Fitting a nanobody to a basic, partly greasy protein surface

A surface rich in arginine and lysine poses a double problem. These side chains end in positive charges that need water or polar partners, yet their stems are hydrocarbon, and here they lay among leucines and prolines. The site belonged to a helix-turn-helix transcriptional regulator from Rhodococcus, and the binder was a nanobody. All structures were modeled, so every binding effect described here is a prediction rather than a measurement.

Target sequence: MAADNIRMTPAVQAVLTLLLRHPEKEIYGYRVMDALGYSSGKTYRILARLTGANWLVRHDPGVDSVSGKPRVTYSIAPAARTTIKAALADARERERRGSRFRAHGPRLPPSIE

Starting nanobody: EVQLLESGGGEVQPGGSLRLSCAASGFDFENRDMSWYRQAPGKQREWVSTITFLDETKYAESVKGRFTISRDNAKNTLYLQMSSLRAEDTAVYYCATKVYLSLTPSPFSKTDYWGQGTLVTVKP

A model of the two together, with the target as the first chain:
Amino acid sequence: MAADNIRMTPAVQAVLTLLLRHPEKEIYGYRVMDALGYSSGKTYRILARLTGANWLVRHDPGVDSVSGKPRVTYSIAPAARTTIKAALADARERERRGSRFRAHGPRLPPSIE
Amino acid sequence: EVQLLESGGGEVQPGGSLRLSCAASGFDFENRDMSWYRQAPGKQREWVSTITFLDETKYAESVKGRFTISRDNAKNTLYLQMSSLRAEDTAVYYCATKVYLSLTPSPFSKTDYWGQGTLVTVKP
């Protein structure tokens, strides 16, 4: 299964969450890097692994069209959305059950105030 | 524009049940956490329940085992199934969400949105 090939580290989870919640479908890799505060190497290694697993689609400007998209972008592959959400939910559940206990209170929803 | 429209409130006997609905529009509903809050007369608004974009559910201690939050992403609708209702559950119930206004989360990139509320009255 694709989930078995992807280690759901905190960094992988953060990238996937950002892409799922991003208001535009396609995002430049540098926007992911800037939003999460990761190095270029870490960011693009994660993006490449997720693309290789068919969880993301990489959009190349010179390969995909004659039009001048200026840079490579990434998007959540539509066919992988359910798998990605399940993997995220499983990872968060395992961390809740398997991590050492800390003064880690239940998550409360955002306050209106 | 973001809109949240609650419905399903009414009067009910103690021990009774109601199902609240919240119709959502103007944002990417399926990828947002959604919450219910309530406010009884003369009291501060209190959190009731949250369902995350991953369908993880959380409940205030006062409602655990009696209330069930759910969502239907195809209909952009949030639900609250309330059972074993008590007099202290009498309140105006609101659905709520946070919506980010930019590509990255920040204090200036998210805004709280609320519905107008639906009244639930549990008869004495």

Numbering is sequential along each chain and follows no antibody scheme. In the nanobody's first binding loop, CDR1, E30 and D33 formed salt bridges with target R81 and R21, respectively. In CDR2, F53 and L54 rested on target helices, and E56 paired with target R92 and R96. In CDR3, L103 lay against target H22 and R31. Each trial altered the template, meaning the best design so far, beginning with this one.

In trial 1, the model suggested that F53→R severely hindered recognition of the target. The CDR2 phenylalanine had leaned on target R21, and the variant could not be placed reliably. Arginine probably replaced a favorable meeting of ring and cation with repulsion between like charges.

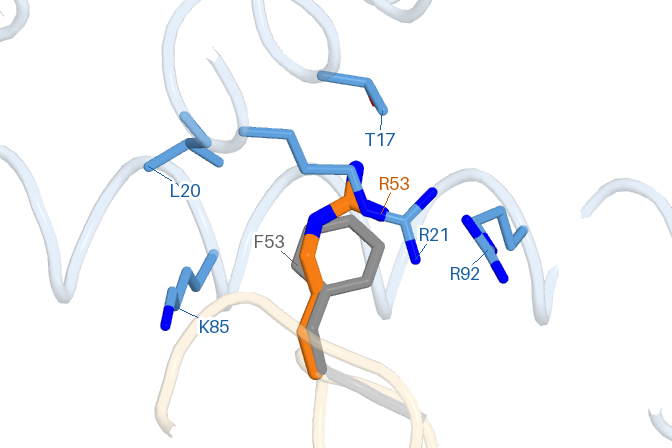
F53→R overlaid on the template's pose near target T17, L20, R21, K85 and R92, with the old side chain gray, the new one orange and target residues blue. Throughout, dashed lines are the polar contacts of just the one model drawn; only those that persist from model to model count as bonds in the text.

In trial 2, predicted binding by the D28→T/L54→V/D112→F variant trailed far behind that of the template, and no dependable complex emerged. The aspartates had only grazed the target, whereas L54 had nestled among target K85, L88, A89 and R92. Valine may have been too short for that patch, though its effect was not isolated.

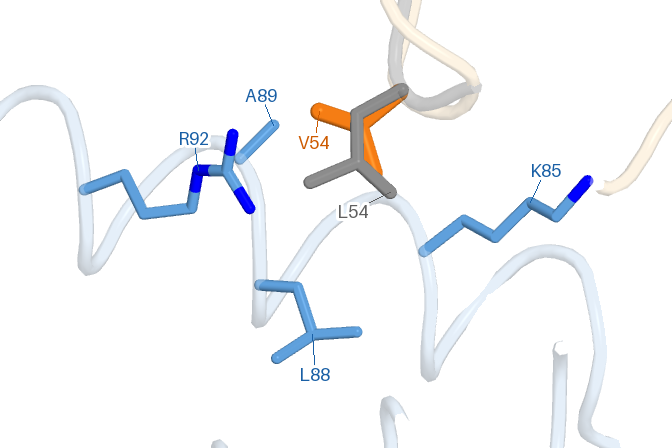
L54→V overlaid on the template's pose beside target K85, L88, A89 and R92.

Against the template, L54→F/K98→L/T104→V in trial 3 likely lost heavily on binding. In CDR3, K98 had lacked a steady partner and T104 had merely brushed target A35. A bulky ring at position 54 might have crowded the target helix, but with three substitutions and an uncertain pose, the cause remained open.

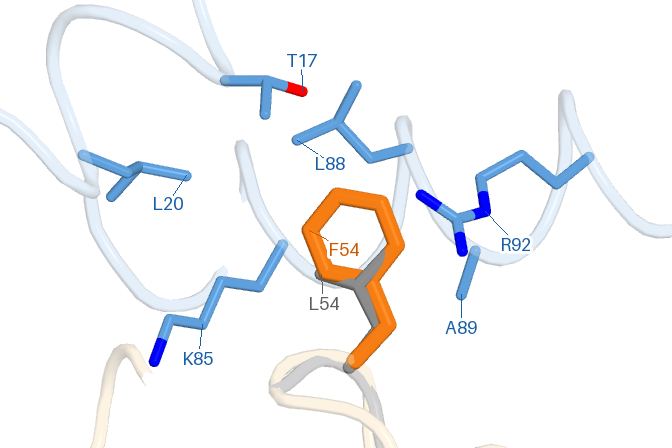
L54→F overlaid on the template's pose among target T17, L20, K85, L88, A89 and R92.

Against the target, the L54→E variant of trial 4 was predicted to perform far worse than the template, and it found no convincing placement. An acid might seem suited to target K85 and R92, but leucine had also covered the nonpolar L88 and A89 between them. Burying a carboxylate there probably cost too much in lost hydration.

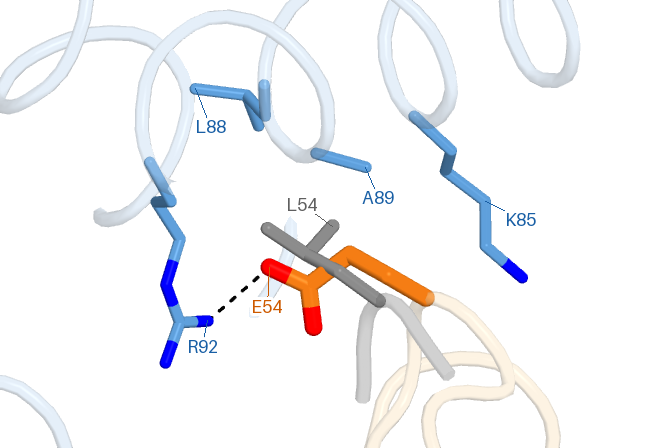
L54→E with target K85, L88, A89 and R92.

Trial 5 assessed R32→Y/T50→E/S102→E; the modeled binder performed much like the template, which was retained. R32 in CDR1 had hydrogen-bonded to the backbone of target R21 while sitting near its positive charge. Tyrosine lay against R21 instead, E50 had no steady partner, and E102 skimmed target P23. The pose shifted, pairing binder D28 with target K25, so gains and losses may have canceled.

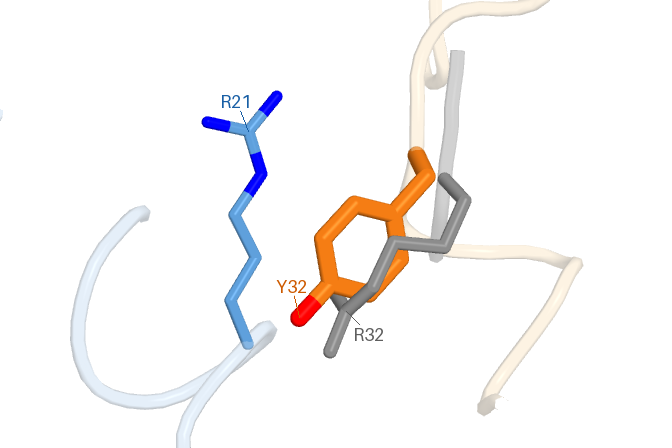
R32→Y beside target R21.

Following D33→N/S35→Y in trial 6, the nanobody was expected to bind far less tightly. No trustworthy arrangement was found for this CDR1 variant. Neutral asparagine could not preserve the salt bridge to target R21, while tyrosine added bulk where serine had made no steady contact. Either could have been responsible.

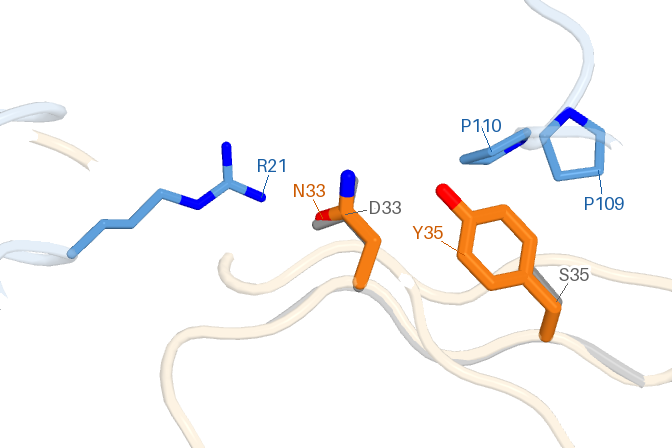
D33→N/S35→Y overlaid on the template's pose with target R21, P109 and P110.

In trial 7, the model suggested that R32→L/D33→E left recognition about unchanged, and the template stood. Position 32 lost its hydrogen bond to target R21, and the longer acid at 33 scarcely met that arginine. In the shifted pose, however, binder L103 gained contacts with target L18, H22 and I27, perhaps compensating for the missing salt bridge.

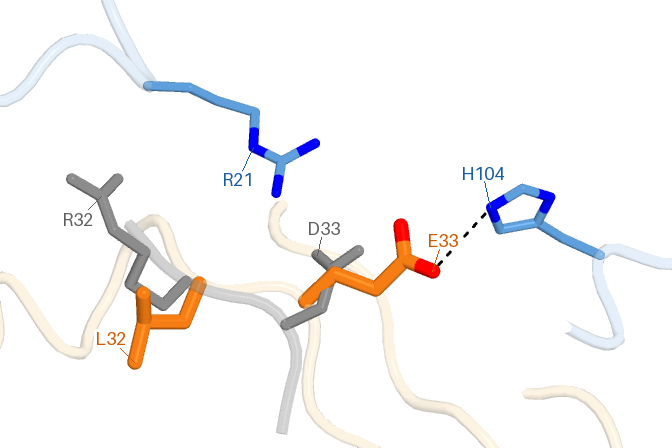
R32→L/D33→E with target R21 and H104.

Computed binding by the L103→T variant in trial 8 fell far below that of the template. Leucine had pressed against target H22 and R31, and without it the pose became unreliable. The shorter, more polar threonine presumably offered too little hydrocarbon to anchor CDR3.

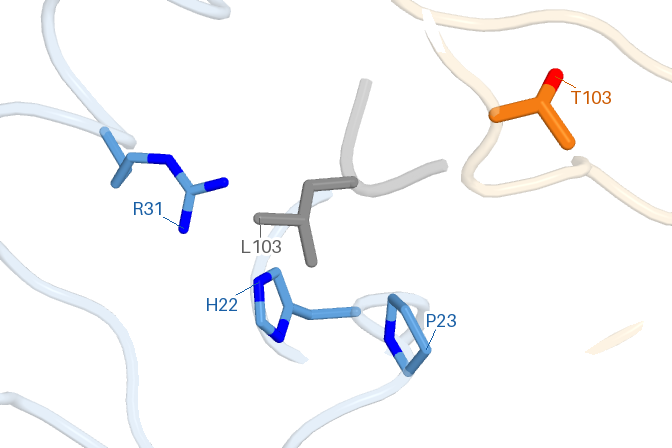
L103→T overlaid on the template's pose near target H22, P23 and R31.

Against the template, N31→L in trial 9 likely lost on binding by a wide margin. This CDR1 asparagine had hydrogen-bonded to target K85 and the backbone of target L20, and the variant had no credible pose. Leucine is similar in size but lacks the amide, which suggests that those bonds mattered.

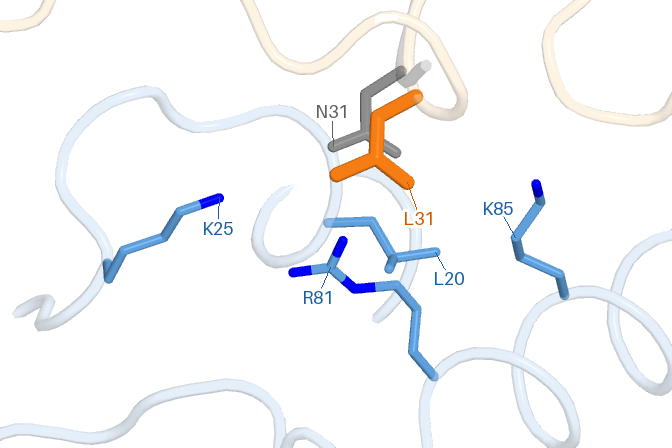
N31→L among target L20, K25, R81 and K85.

Against the target, the S102→L variant of trial 10 was predicted to perform on par with the template, and it was not kept. The CDR3 serine had no steady partner, and leucine only grazed target L18 as the pose shifted, apparently burying too little surface to help.

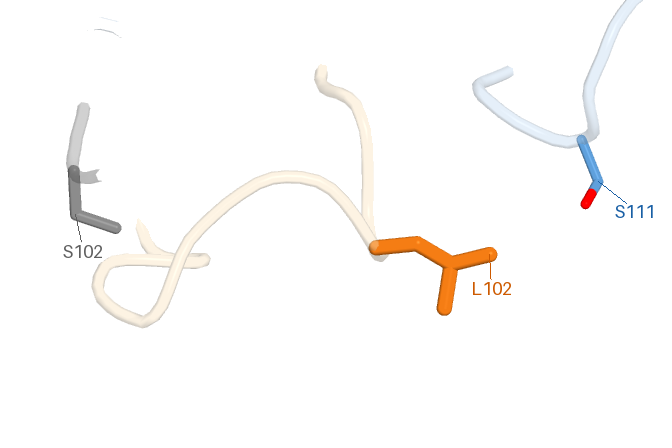
S102→L near target S111, with the template overlaid on the new pose.

Trial 11 assessed L54→G/L103→P; the binder greatly underperformed the template in the model and could not be positioned with confidence. Glycine removed the side chain facing target L88 and A89, while proline replaced the one facing target H22 and R31 and restricted the backbone. The result agreed with the earlier single substitutions at both leucines.

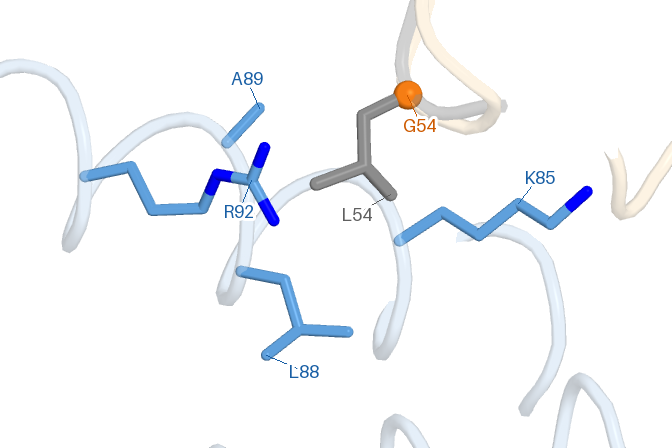
L54→G overlaid on the template's pose beside target K85, L88, A89 and R92.

Following R32→Q/D112→S in trial 12, the nanobody was expected to bind more tightly, and it became the template. Glutamine offered target R21 a hydrogen bond without a repelling charge, while position 112 in CDR3 gave up a faint contact with target I112. The pose shifted, bringing binder N31 against target L20 and binder L103 against target I27. Relief of repulsion may have helped, but the variants carrying neutral Y32 or L32 had only tied, and neither substitution was tested alone.

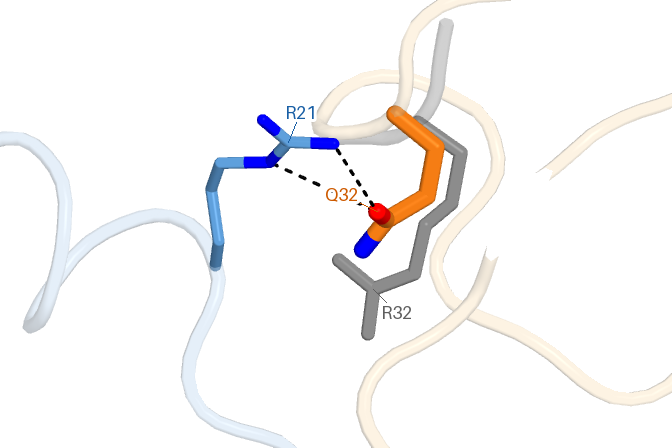
R32→Q beside target R21.

In trial 13, the model suggested that S35→Q/S102→V/L103→G strongly hindered recognition. Binder L103 had by now settled against target L18, H22 and I27. The variant adopted a different pose, with V102 and G103 just reaching target R71 and Q35 unengaged. Loss of the leucine anchor was again a plausible cause.

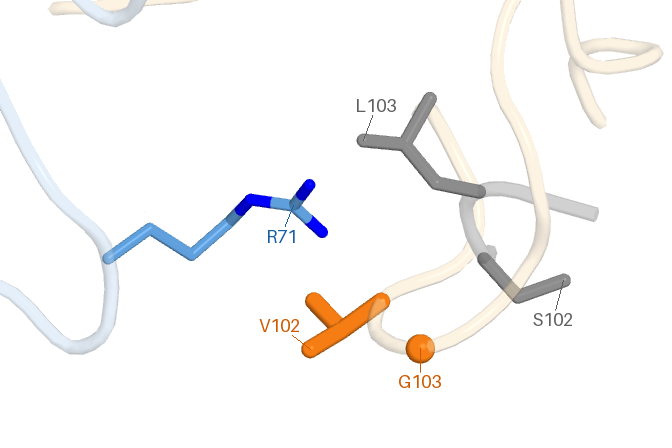
S102→V/L103→G near target R71, with the template overlaid on the new pose.

Predicted binding by the P105→L variant in trial 14 surpassed that of the template, and the substitution was carried forward. Neither residue at this CDR3 position touched the target steadily, so direct contacts did not explain the gain. Removing proline may have let the loop relax, since the backbone of nearby L103 gained a hydrogen bond to target E24.

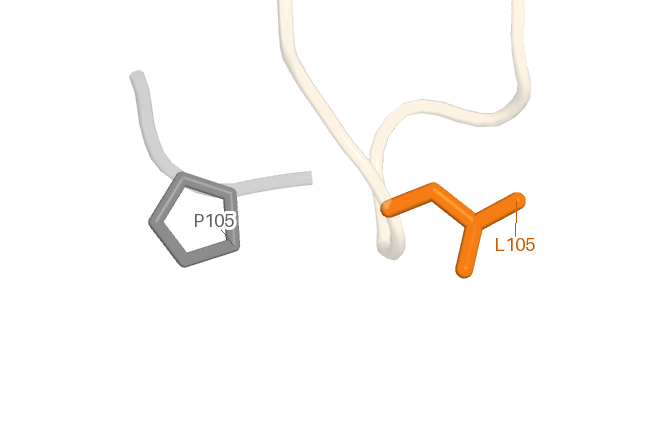
P105→L with the template overlaid on the new pose and no target residue close enough to draw.

Against the template, E30→D/S106→D in trial 15 likely lost on binding. Binder position 30 kept its backbone hydrogen bond to target K85 but lost the salt bridge to target R81, probably because aspartate is one carbon shorter. Position 106 made no steady contact either way, although its added charge could have contributed.

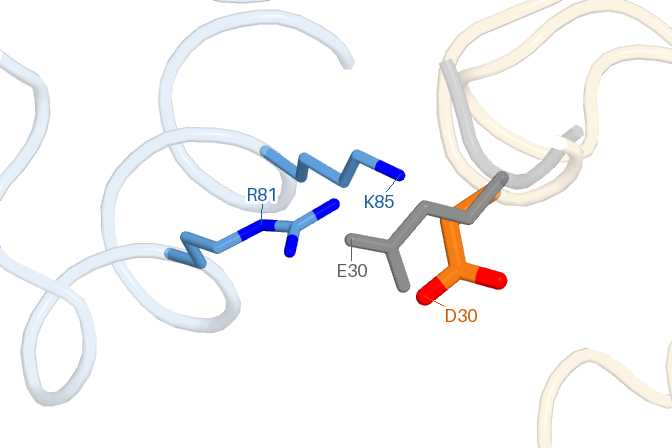
E30→D with target R81 and K85.

Against the target, the K98→M/V99→I variant of trial 16 was computed to perform on par with the template, and it was set aside. Lysine had lain against target I112 and hydrogen-bonded to its backbone, whereas methionine only brushed target R21. Position 99 stayed out of contact. New packing between binder F53 and target L88 may have offset the loss.

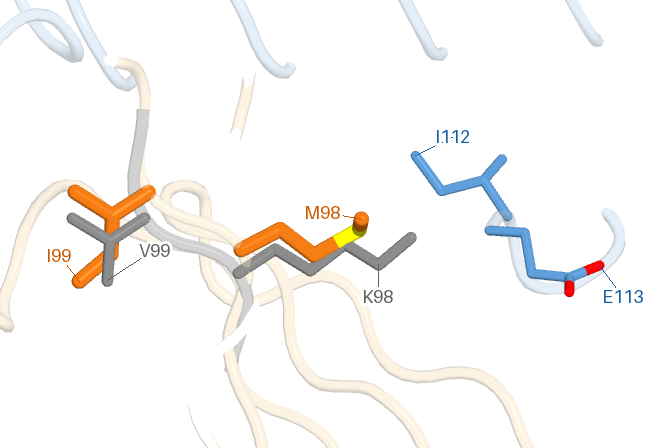
K98→M/V99→I near target I112 and E113.

Trial 17 assessed F108→R; the binder was predicted to underperform the template. The CDR3 ring had rested on target A35, a nonpolar residue with little to offer a charge, and arginine found no steady partner. Binder P107 also left A35, and binder L103 traded its backbone hydrogen bond to target E24 for one to target R31, suggesting a wider disturbance of the loop.

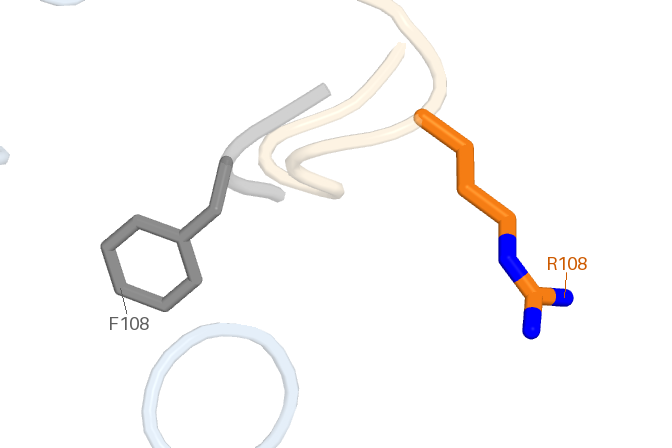
F108→R with the template overlaid on the new pose and no target residue close enough to draw.

Following Q32→G/K98→M/V99→I in trial 18, the nanobody was expected to bind more tightly, and all three substitutions were kept. Glycine gave up a hydrogen bond to the backbone of target R21, but the pose shifted and M98 settled on target L108 and P109. Framework Y37 reached target P106 and L108, binder N31 gained a hydrogen bond to target R81, and I99 remained unengaged. Only Q32→G separated this variant from that of trial 16, so glycine made the difference in this background, perhaps by giving the nanobody room to reseat.

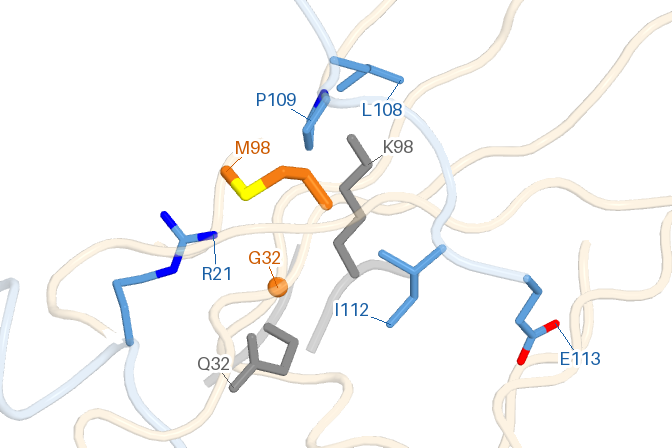
Q32→G/K98→M with target R21, L108, P109, I112 and E113.

That design was the best overall. It carried R32→G/K98→M/V99→I/P105→L/D112→S, had a confidently modeled interface, and was predicted to bind far better than the starting nanobody.

Final nanobody: EVQLLESGGGEVQPGGSLRLSCAASGFDFENGDMSWYRQAPGKQREWVSTITFLDETKYAESVKGRFTISRDNAKNTLYLQMSSLRAEDTAVYYCATMIYLSLTLSPFSKTSYWGQGTLVTVKP

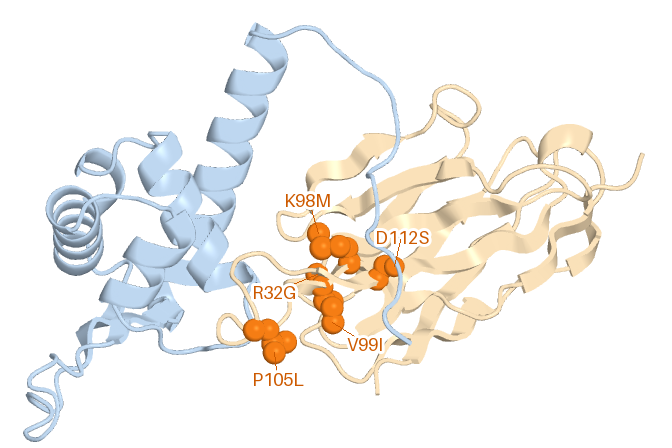
The whole final complex, with the target pale blue, the binder pale orange and side chains that differ from the start as orange spheres.

For this target, the predictions favored nonpolar anchors surrounded by well-placed polar groups. The binder's anchors were F53 against target R21, L54 on the helical patch from target K85 to R92, L103 among target L18, H22 and I27, and F108 by target A35. Around them, the models favored an amide at 31 and the reach of glutamate at 30. D33 and E56 supplied acids for target R21 and R92, although one variant tolerated losing the first salt bridge and the second was never tested.

The predictions also favored glycine at 32 alongside M98 and I99, in a pose where M98, S112 and the framework aromatics Y37, W47 and W114 engaged the target's proline-rich tail, and they preferred leucine to proline at binder position 105. They argued against arginine at 53 or 108, an acid at 54, leucine at 31, and shortening either leucine anchor.